# Replacements in an antibody Fv directed at a response regulatory domain

The target was a bacterial response regulatory domain-containing protein.

Target sequence: MNTALPILLIEDNPMDVDLTRRAFIRHNLAYPLEVLRDGQEALDFIAGRRAGEPVPSVILLDLKLPKVSGLDVLRAIRAHPDLGTVPVVVLTSSADDGDVHQAYKLGANSYILKSVDFEKFIDVARQIELYWTVLNTPGFSKRV

Starting Fv, with each chain numbered sequentially: VH: QVQLQESGPGLVKPSQTLSLTCSFSGFSRSDLDPLVGWIRQPSGKGLEWLAYILSGDRKSYNPSLKSRLTISKDTSKNQVSLKITSVTAADTAVYFCARVFSYSDVYWGQGTLVTVSS VL: DIQMTQSTSSLSASVGDRVTITCRASQRINDKLAWYQQKPGKAVKLLIYYASSLASGVPSRFSGSGSGTDYTLTISSLQQEDFATYFCQQFLSGTQTFGQGTKLEIK

Modelled complex:
Amino acid sequence: MNTALPILLIEDNPMDVDLTRRAFIRHNLAYPLEVLRDGQEALDFIAGRRAGEPVPSVILLDLKLPKVSGLDVLRAIRAHPDLGTVPVVVLTSSADDGDVHQAYKLGANSYILKSVDFEKFIDVARQIELYWTVLNTPGFSKRV
Amino acid sequence: QVQLQESGPGLVKPSQTLSLTCSFSGFSRSDLDPLVGWIRQPSGKGLEWLAYILSGDRKSYNPSLKSRLTISKDTSKNQVSLKITSVTAADTAVYFCARVFSYSDVYWGQGTLVTVSS
Amino acid sequence: DIQMTQSTSSLSASVGDRVTITCRASQRINDKLAWYQQKPGKAVKLLIYYASSLASGVPSRFSGSGSGTDYTLTISSLQQEDFATYFCQQFLSGTQTFGQGTKLEIK
């Protein structure tokens, strides 16, 4: 059993998912990666949670999702009693995306450009992990 | 270095199933669950994406051809295969496989010609 | 279905020329565009990924630009070895499509 809480990836593009998994493996990140493939799966995941379930270490959220938009998913995350404090990193192809600005207003913590270097993508994920591990916040802690 | 080699029948009769294999050699990385795509090019024409096979045996097919395509992999043999059913002359093309490690790190084979002819 | 259009099917130029090849998508593709070089008898080579990022081992005379629906590949000073066919490719979602190609012929 790994000793880390999972990273939750909300991403519809199967190649982006696969390349994210490969980057984790290449950099020896031991976190389990849980994947939700559209906005409705994300809402169902949020709605189906039981009190005290372990929360993800971080949520990687693509704003461009089918069915339910990533902004609506972010609203649901931030309104959830257990998930509301989990760090959210927005995945985007462009820094100019107006949805990124709106995501920050809704409480997103940072963003990653998918188009750039996967090494930078992994470095951001490591920095988020180190940041929250050092702060020892209850939102990251293991829950019973 | 990573090398990709396509192999196929060369000649296939109409209505039969075309089977192609992509073989990998020269491992310098620990990625044993390859991301592989198939692309074809009819003579004097452009490239047409056919399918990808991803980690965990996930698959993506060109929607216009999906009913005729099956992609599979055999990780024990370092091979990825593509089948195209009910072939016609329109399926005559050079067939390429490509292995994707990242968006910046993509390798193509040299291709294999398949002719569909009576 | 996202169609990619390369309006110029062939183009003639001399060594040393600056060459621009264009590609238009039928909808916005969020810079999820690659450029490929194809020479007869050779494996296809990735030149540019994510519209403007140079792939490993590609000479700096190649560059990509554009956004939204309009993208360009530029060769700043054409060399003899650049005689080839060039394709754009979109990968916005789980499907992919290529432009028709632009054949670059040396005068």

All structures and binding changes were predicted by computation rather than measured.

## 1. Heavy Y103F/light Y50S

Heavy Y103F/light Y50S was predicted to be tolerated, without benefit, and the starting design remained the running best. Lacking a hydroxyl, heavy F103 lost the hydrogen bond to target D16, and it exchanged packing on target M15 for K114. Light S50 gave up packing against target K114 and S115 for a backbone hydrogen bond to S93. New salt bridges from light K32 to target E11 and D62 may have compensated.

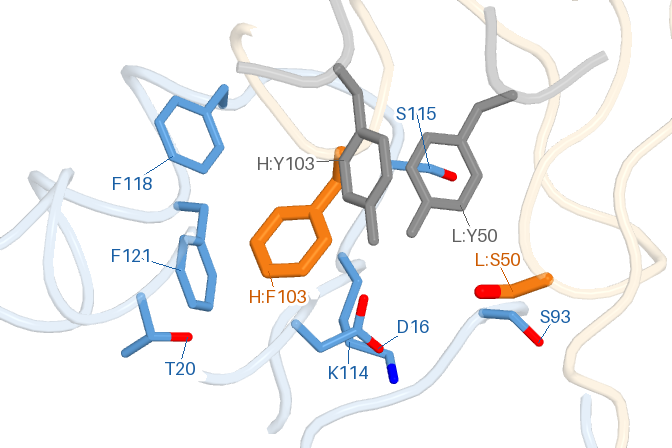
Heavy Y103F/light Y50S near target D16, S93, K114 and F118, with old side chains gray, new ones orange and target residues blue. The close-ups each come from a single predicted structure, whose polar contacts are dashed; the text follows the consensus of the predictions, so the two can differ.

## 2. Heavy L35D/S55R

The calculation strongly disfavored heavy L35D/S55R. Heavy L35 had rested against target M15, D18 and L19, and heavy S55 had hydrogen-bonded to D18. The mutant could not be placed reliably, so repulsion between the new aspartate and target D18, or crowding by the arginine, remained conjecture.

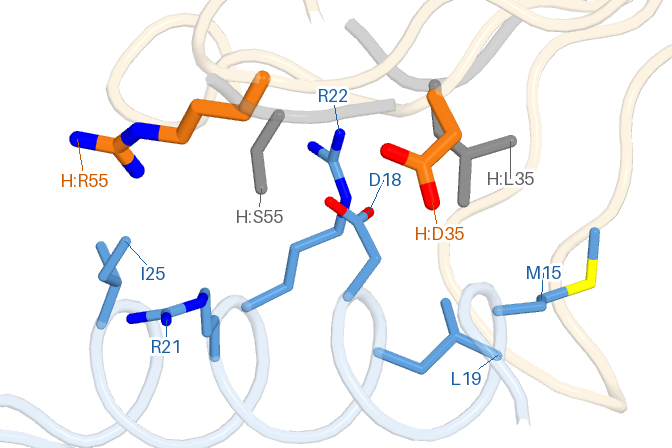
Heavy L35D/S55R superimposed on the earlier pose, with target M15, D18, L19 and R22.

## 3. Light N30D

Light N30D was predicted to boost binding and became the running best. The asparagine in CDR-L1 had only grazed target S93, whereas the aspartate formed a backbone hydrogen bond to it. The similarly sized residue may have seated the two loops more closely.

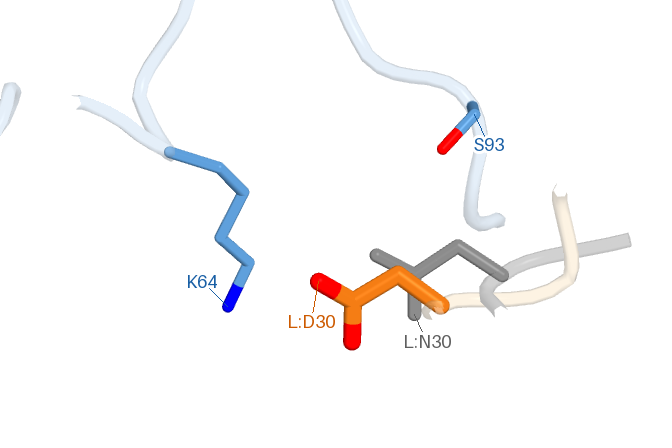
Light N30D beside target K64 and S93.

## 4. Heavy R58K

Heavy R58K left predicted binding about the same and was not retained. Both side chains held a positive charge near target R37, so any repulsion presumably persisted. Elsewhere, light D31 gained packing on target S93, while heavy Y103 lost packing on target M15 and light L92 lost its backbone hydrogen bond to target N13.

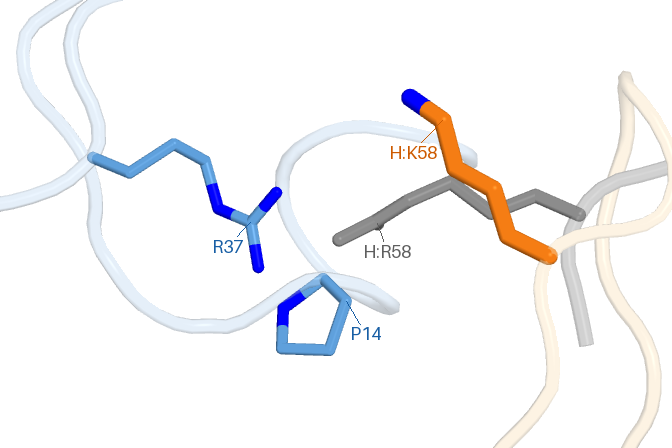
Heavy R58K with target P14 and R37.

## 5. Heavy D31L/light T95P

The mutant heavy D31L/light T95P ranked about level with the running best and was set aside. Heavy D31 had formed a salt bridge with target R22. The Fv now adopted a different pose, in which heavy L31 lay against target S110, K120 and V124, and light P95 brushed target T137 and P138. The result therefore said little about the original salt bridge.

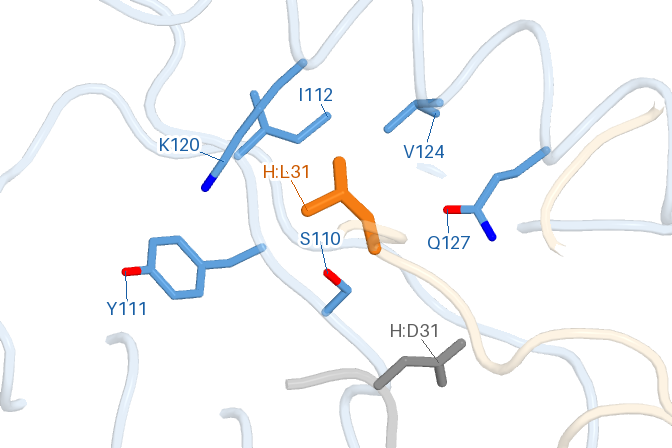
Heavy D31L near target S110, K120, V124 and Q127, with the old binder superimposed on the new pose.

## 6. Heavy Y52W/S55K

Heavy Y52W/S55K was predicted to be severely damaging. In CDR-H2, Y52 had contacted target M15 and S55 had hydrogen-bonded to target D18. No dependable complex emerged. Larger side chains may have fitted poorly against this helix, although neither replacement was tested alone.

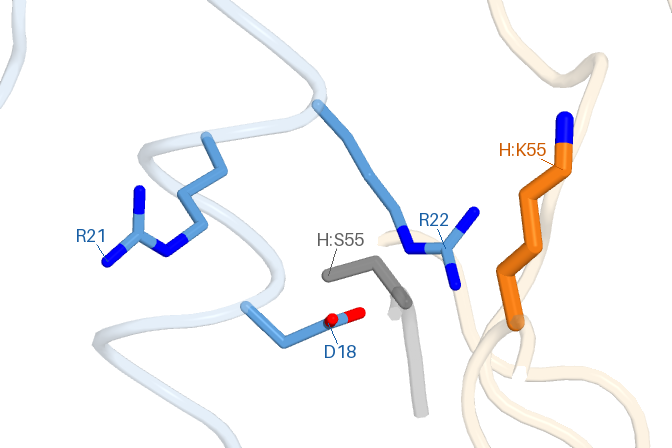
Heavy S55K overlaid on the earlier pose, beside target D18, R21 and R22.

## 7. Light D31I/L92R

A large boost in binding was predicted for light D31I/L92R, which became the running best. Light I31 packed against target S93, which the aspartate had scarcely reached. Light R92 kept the backbone hydrogen bond to target N13 and added a salt bridge with D12 and a hydrogen bond to the K64 backbone. Arginine's length and charged hydrogen-bond donors plausibly suited these loops.

Light D30 also gained packing on target K64 and further hydrogen bonding to S93, while heavy R58 approached the like charge of target R21. The benefit could not be divided between the replacements.

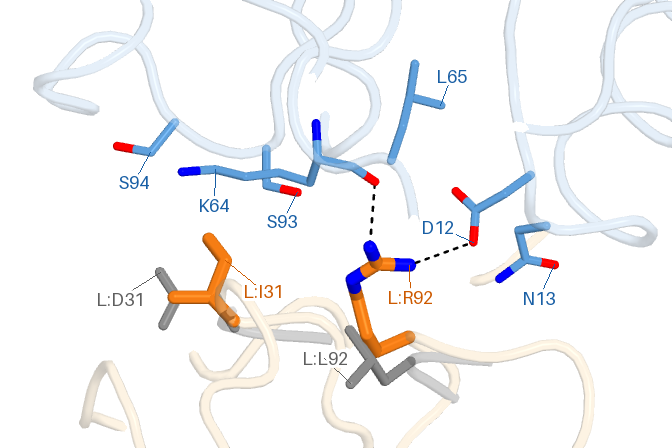
Light D31I/L92R among target D12, N13, K64 and S93.

## 8. Heavy R58I/light R92L

Heavy R58I/light R92L ranked far worse than the running best. Light L92 kept its backbone bond to target N13 but lost the D12 salt bridge and the bond to K64. Heavy I58 removed both the like-charge pairing and the packing with target R21. Loss of light R92 was a likely contributor, and a restored salt bridge between heavy D31 and target R22 did not rescue the mutant.

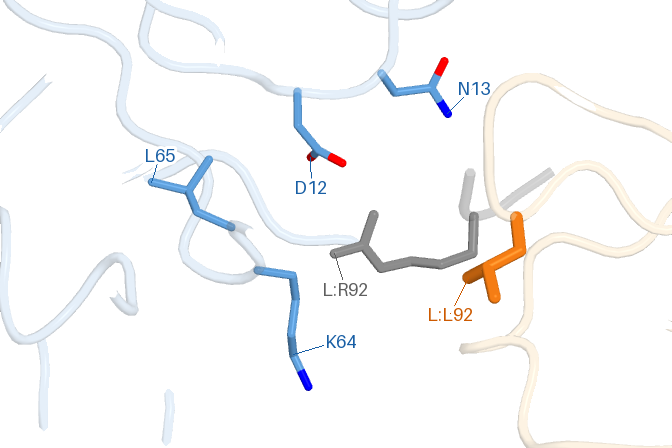
Light R92L with target D12, N13, K64 and L65.

## 9. Heavy S104R

The calculation was essentially indifferent to heavy S104R, which was not carried forward. Neither residue made a persistent target contact, so the added charge apparently found no partner. Heavy L35 lost packing against target L19 without evident cost.

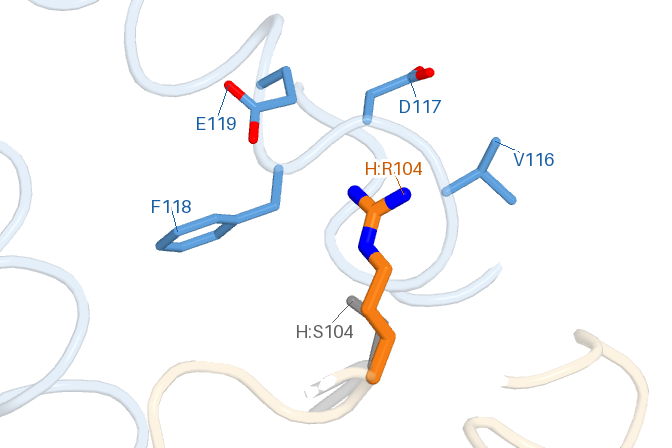
Heavy S104R with target D117, F118 and E119.

## 10. Heavy P34Q/light Y50S

Heavy P34Q/light Y50S was predicted to diminish binding sharply. Heavy P34 had made only marginal contact with target R22, while light Y50 had covered target S93, K114 and S115. The mutant's pose was uncertain. Because light Y50S had been tolerated in mutant 1, the proline may have mattered for loop shape, or the tyrosine may have mattered more in this background.

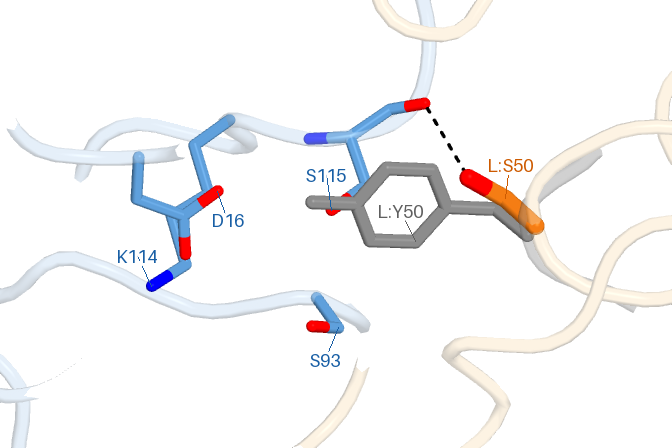
Light Y50S with target S93, K114 and S115.

## 11. Heavy Y52P/light I31V

Heavy Y52P/light I31V was heavily disfavored by the calculation. Light V31 preserved packing against target S93, but heavy P52 lost the tyrosine's contact with target M15, and heavy S55 no longer hydrogen-bonded to target D18. Distortion of CDR-H2 by proline seemed the likelier cause.

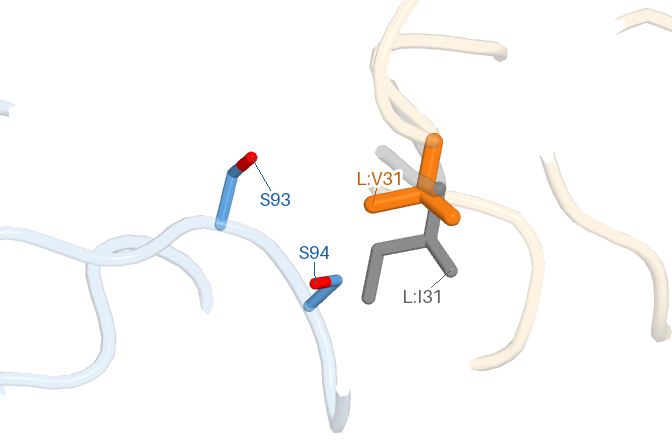
Light I31V beside target S93 and S94.

## 12. Light I31D/G94S

Predicted binding fell steeply with light I31D/G94S. Light D31 merely skirted target S93 and S94 where isoleucine had packed on S93, and neighboring light D30 lost a hydrogen bond to that serine. Light S94 pressed closer to target P14 than glycine had. Looser CDR-L1 contact could explain the decline, although losing glycine's flexibility might also have contributed.

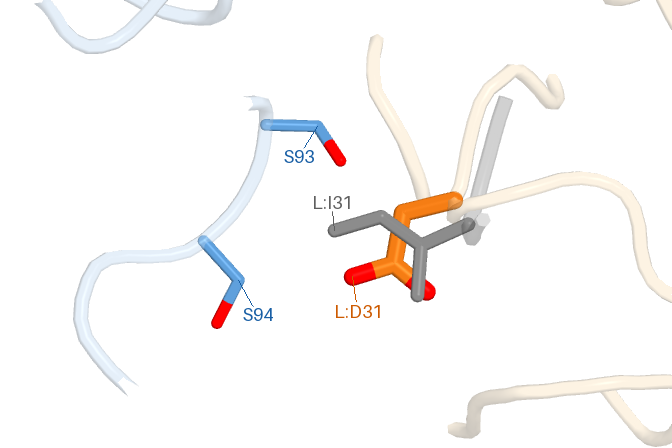
Light I31D beside target S93 and S94.

## 13. Heavy Y103L/light Y50R

The mutant heavy Y103L/light Y50R ranked much worse. Heavy Y103 had lain against target M15, D16 and L19 and hydrogen-bonded to D16, a bond that a leucine side chain cannot make. Light Y50R introduced positive charge at a position that had contacted target K114. Either could have been harmful, but no trustworthy pose was available to show how.

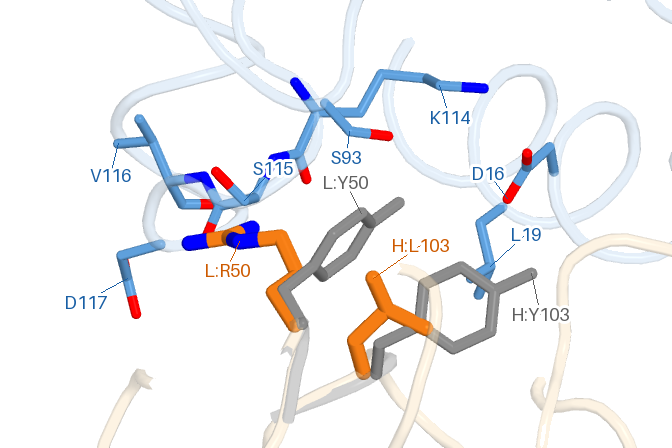
Heavy Y103L/light Y50R overlaid on the earlier pose, with target D16, L19, K114 and S115.

## 14. Heavy L35P/V100I

Heavy L35P/V100I was predicted to be advantageous and became the running best. Heavy P35 retained contact with target M15 and exchanged L19 for D18, while the larger heavy I100 packed against M15, which valine had hardly touched. A closer nonpolar fit around this methionine may have underlain their joint effect.

Elsewhere, heavy L54 and S104 gained packing on target P14 and D117, respectively, and heavy F101 replaced heavy D33 in backbone hydrogen bonding to target R22.

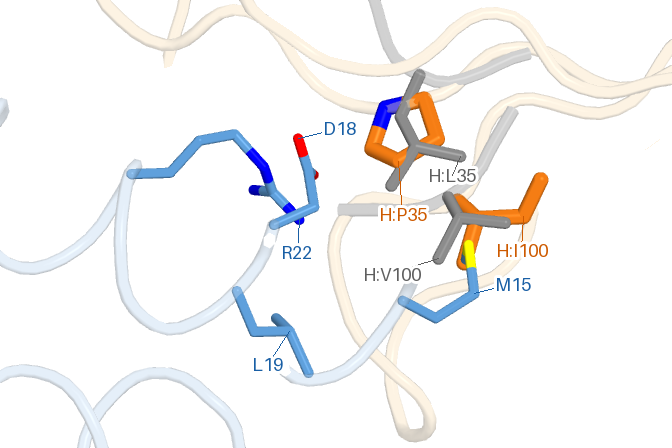
Heavy L35P/V100I with target M15, D18, L19 and R22.

## 15. Heavy S55A/light Y50I

Heavy S55A/light Y50I was predicted to diminish binding greatly. Heavy A55, which has no hydroxyl, lost hydrogen bonding to target D18 and packing on R22. Light I50 contacted target V116 instead of S93, K114 and S115, and light D30 lost a hydrogen bond to S93. Either chain's losses could have been responsible.

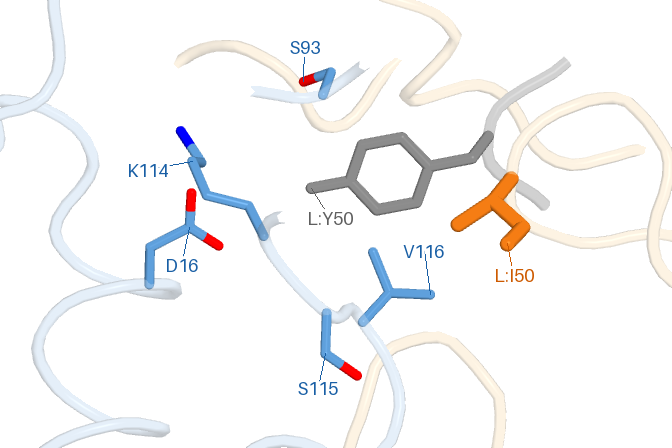
Light Y50I with target S93, K114, S115 and V116.

## 16. Heavy Y103R/light R92E

The calculation ranked heavy Y103R/light R92E far worse. Heavy R103 kept packing against target M15 and L19 and formed a salt bridge with D16, but light K32 lost its own bridge to that residue. Light E92 lost the interactions with target D12 and the K64 backbone. Charge reversal near D12 was a plausible cause, consistent with mutant 8, although it was not isolated.

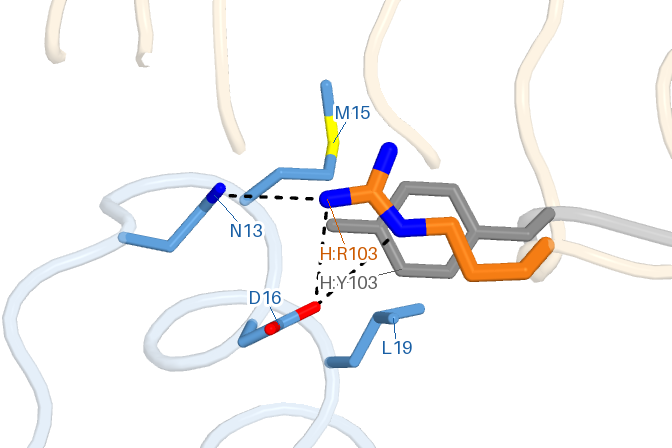
Heavy Y103R with target M15, D16 and L19.

## Final design and the target's preferences

The best design was mutant 14, which carried heavy L35P/V100I and light N30D/D31I/L92R. It ranked far better than the starting Fv, and its interface was predicted with confidence.

Final sequence: VH: QVQLQESGPGLVKPSQTLSLTCSFSGFSRSDLDPPVGWIRQPSGKGLEWLAYILSGDRKSYNPSLKSRLTISKDTSKNQVSLKITSVTAADTAVYFCARIFSYSDVYWGQGTLVTVSS VL: DIQMTQSTSSLSASVGDRVTITCRASQRIDIKLAWYQQKPGKAVKLLIYYASSLASGVPSRFSGSGSGTDYTLTISSLQQEDFATYFCQQFRSGTQTFGQGTKLEIK

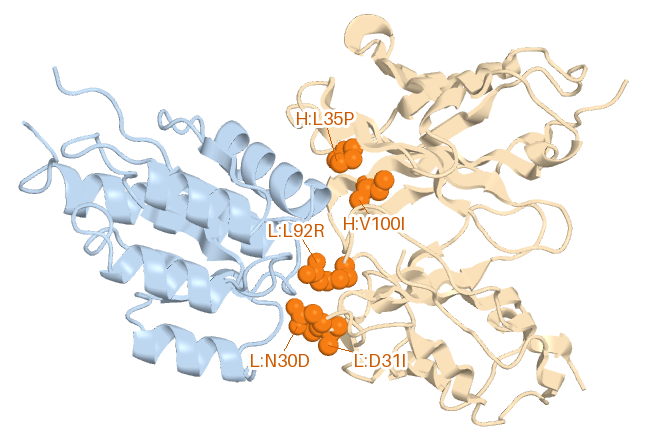
The final complex, with the target pale blue, the binder pale orange and side chains that differ from the start as orange spheres.

Along the target helix bearing M15, the predictions favored nonpolar packing from heavy P35, L54 and I100, with hydroxyl groups at heavy S55 and Y103 to meet target D18 and D16. Heavy R58 and light K32, respectively, formed salt bridges with those aspartates. At the adjoining target loops, the favored residues were arginine at light 92 for D12 and the K64 backbone, aspartate at light 30 and a branched nonpolar residue at light 31 for S93, and tyrosine at light 50 across S93, K114 and S115.

The predictions disfavored mutants that removed light R92, restored light D31, replaced heavy P34, Y52 or S55, put an acid at heavy 35, or made heavy 103 nonaromatic. Replacing light Y50 was tolerated only in an early background. These cautions all came from paired replacements, so each position's share remained an inference.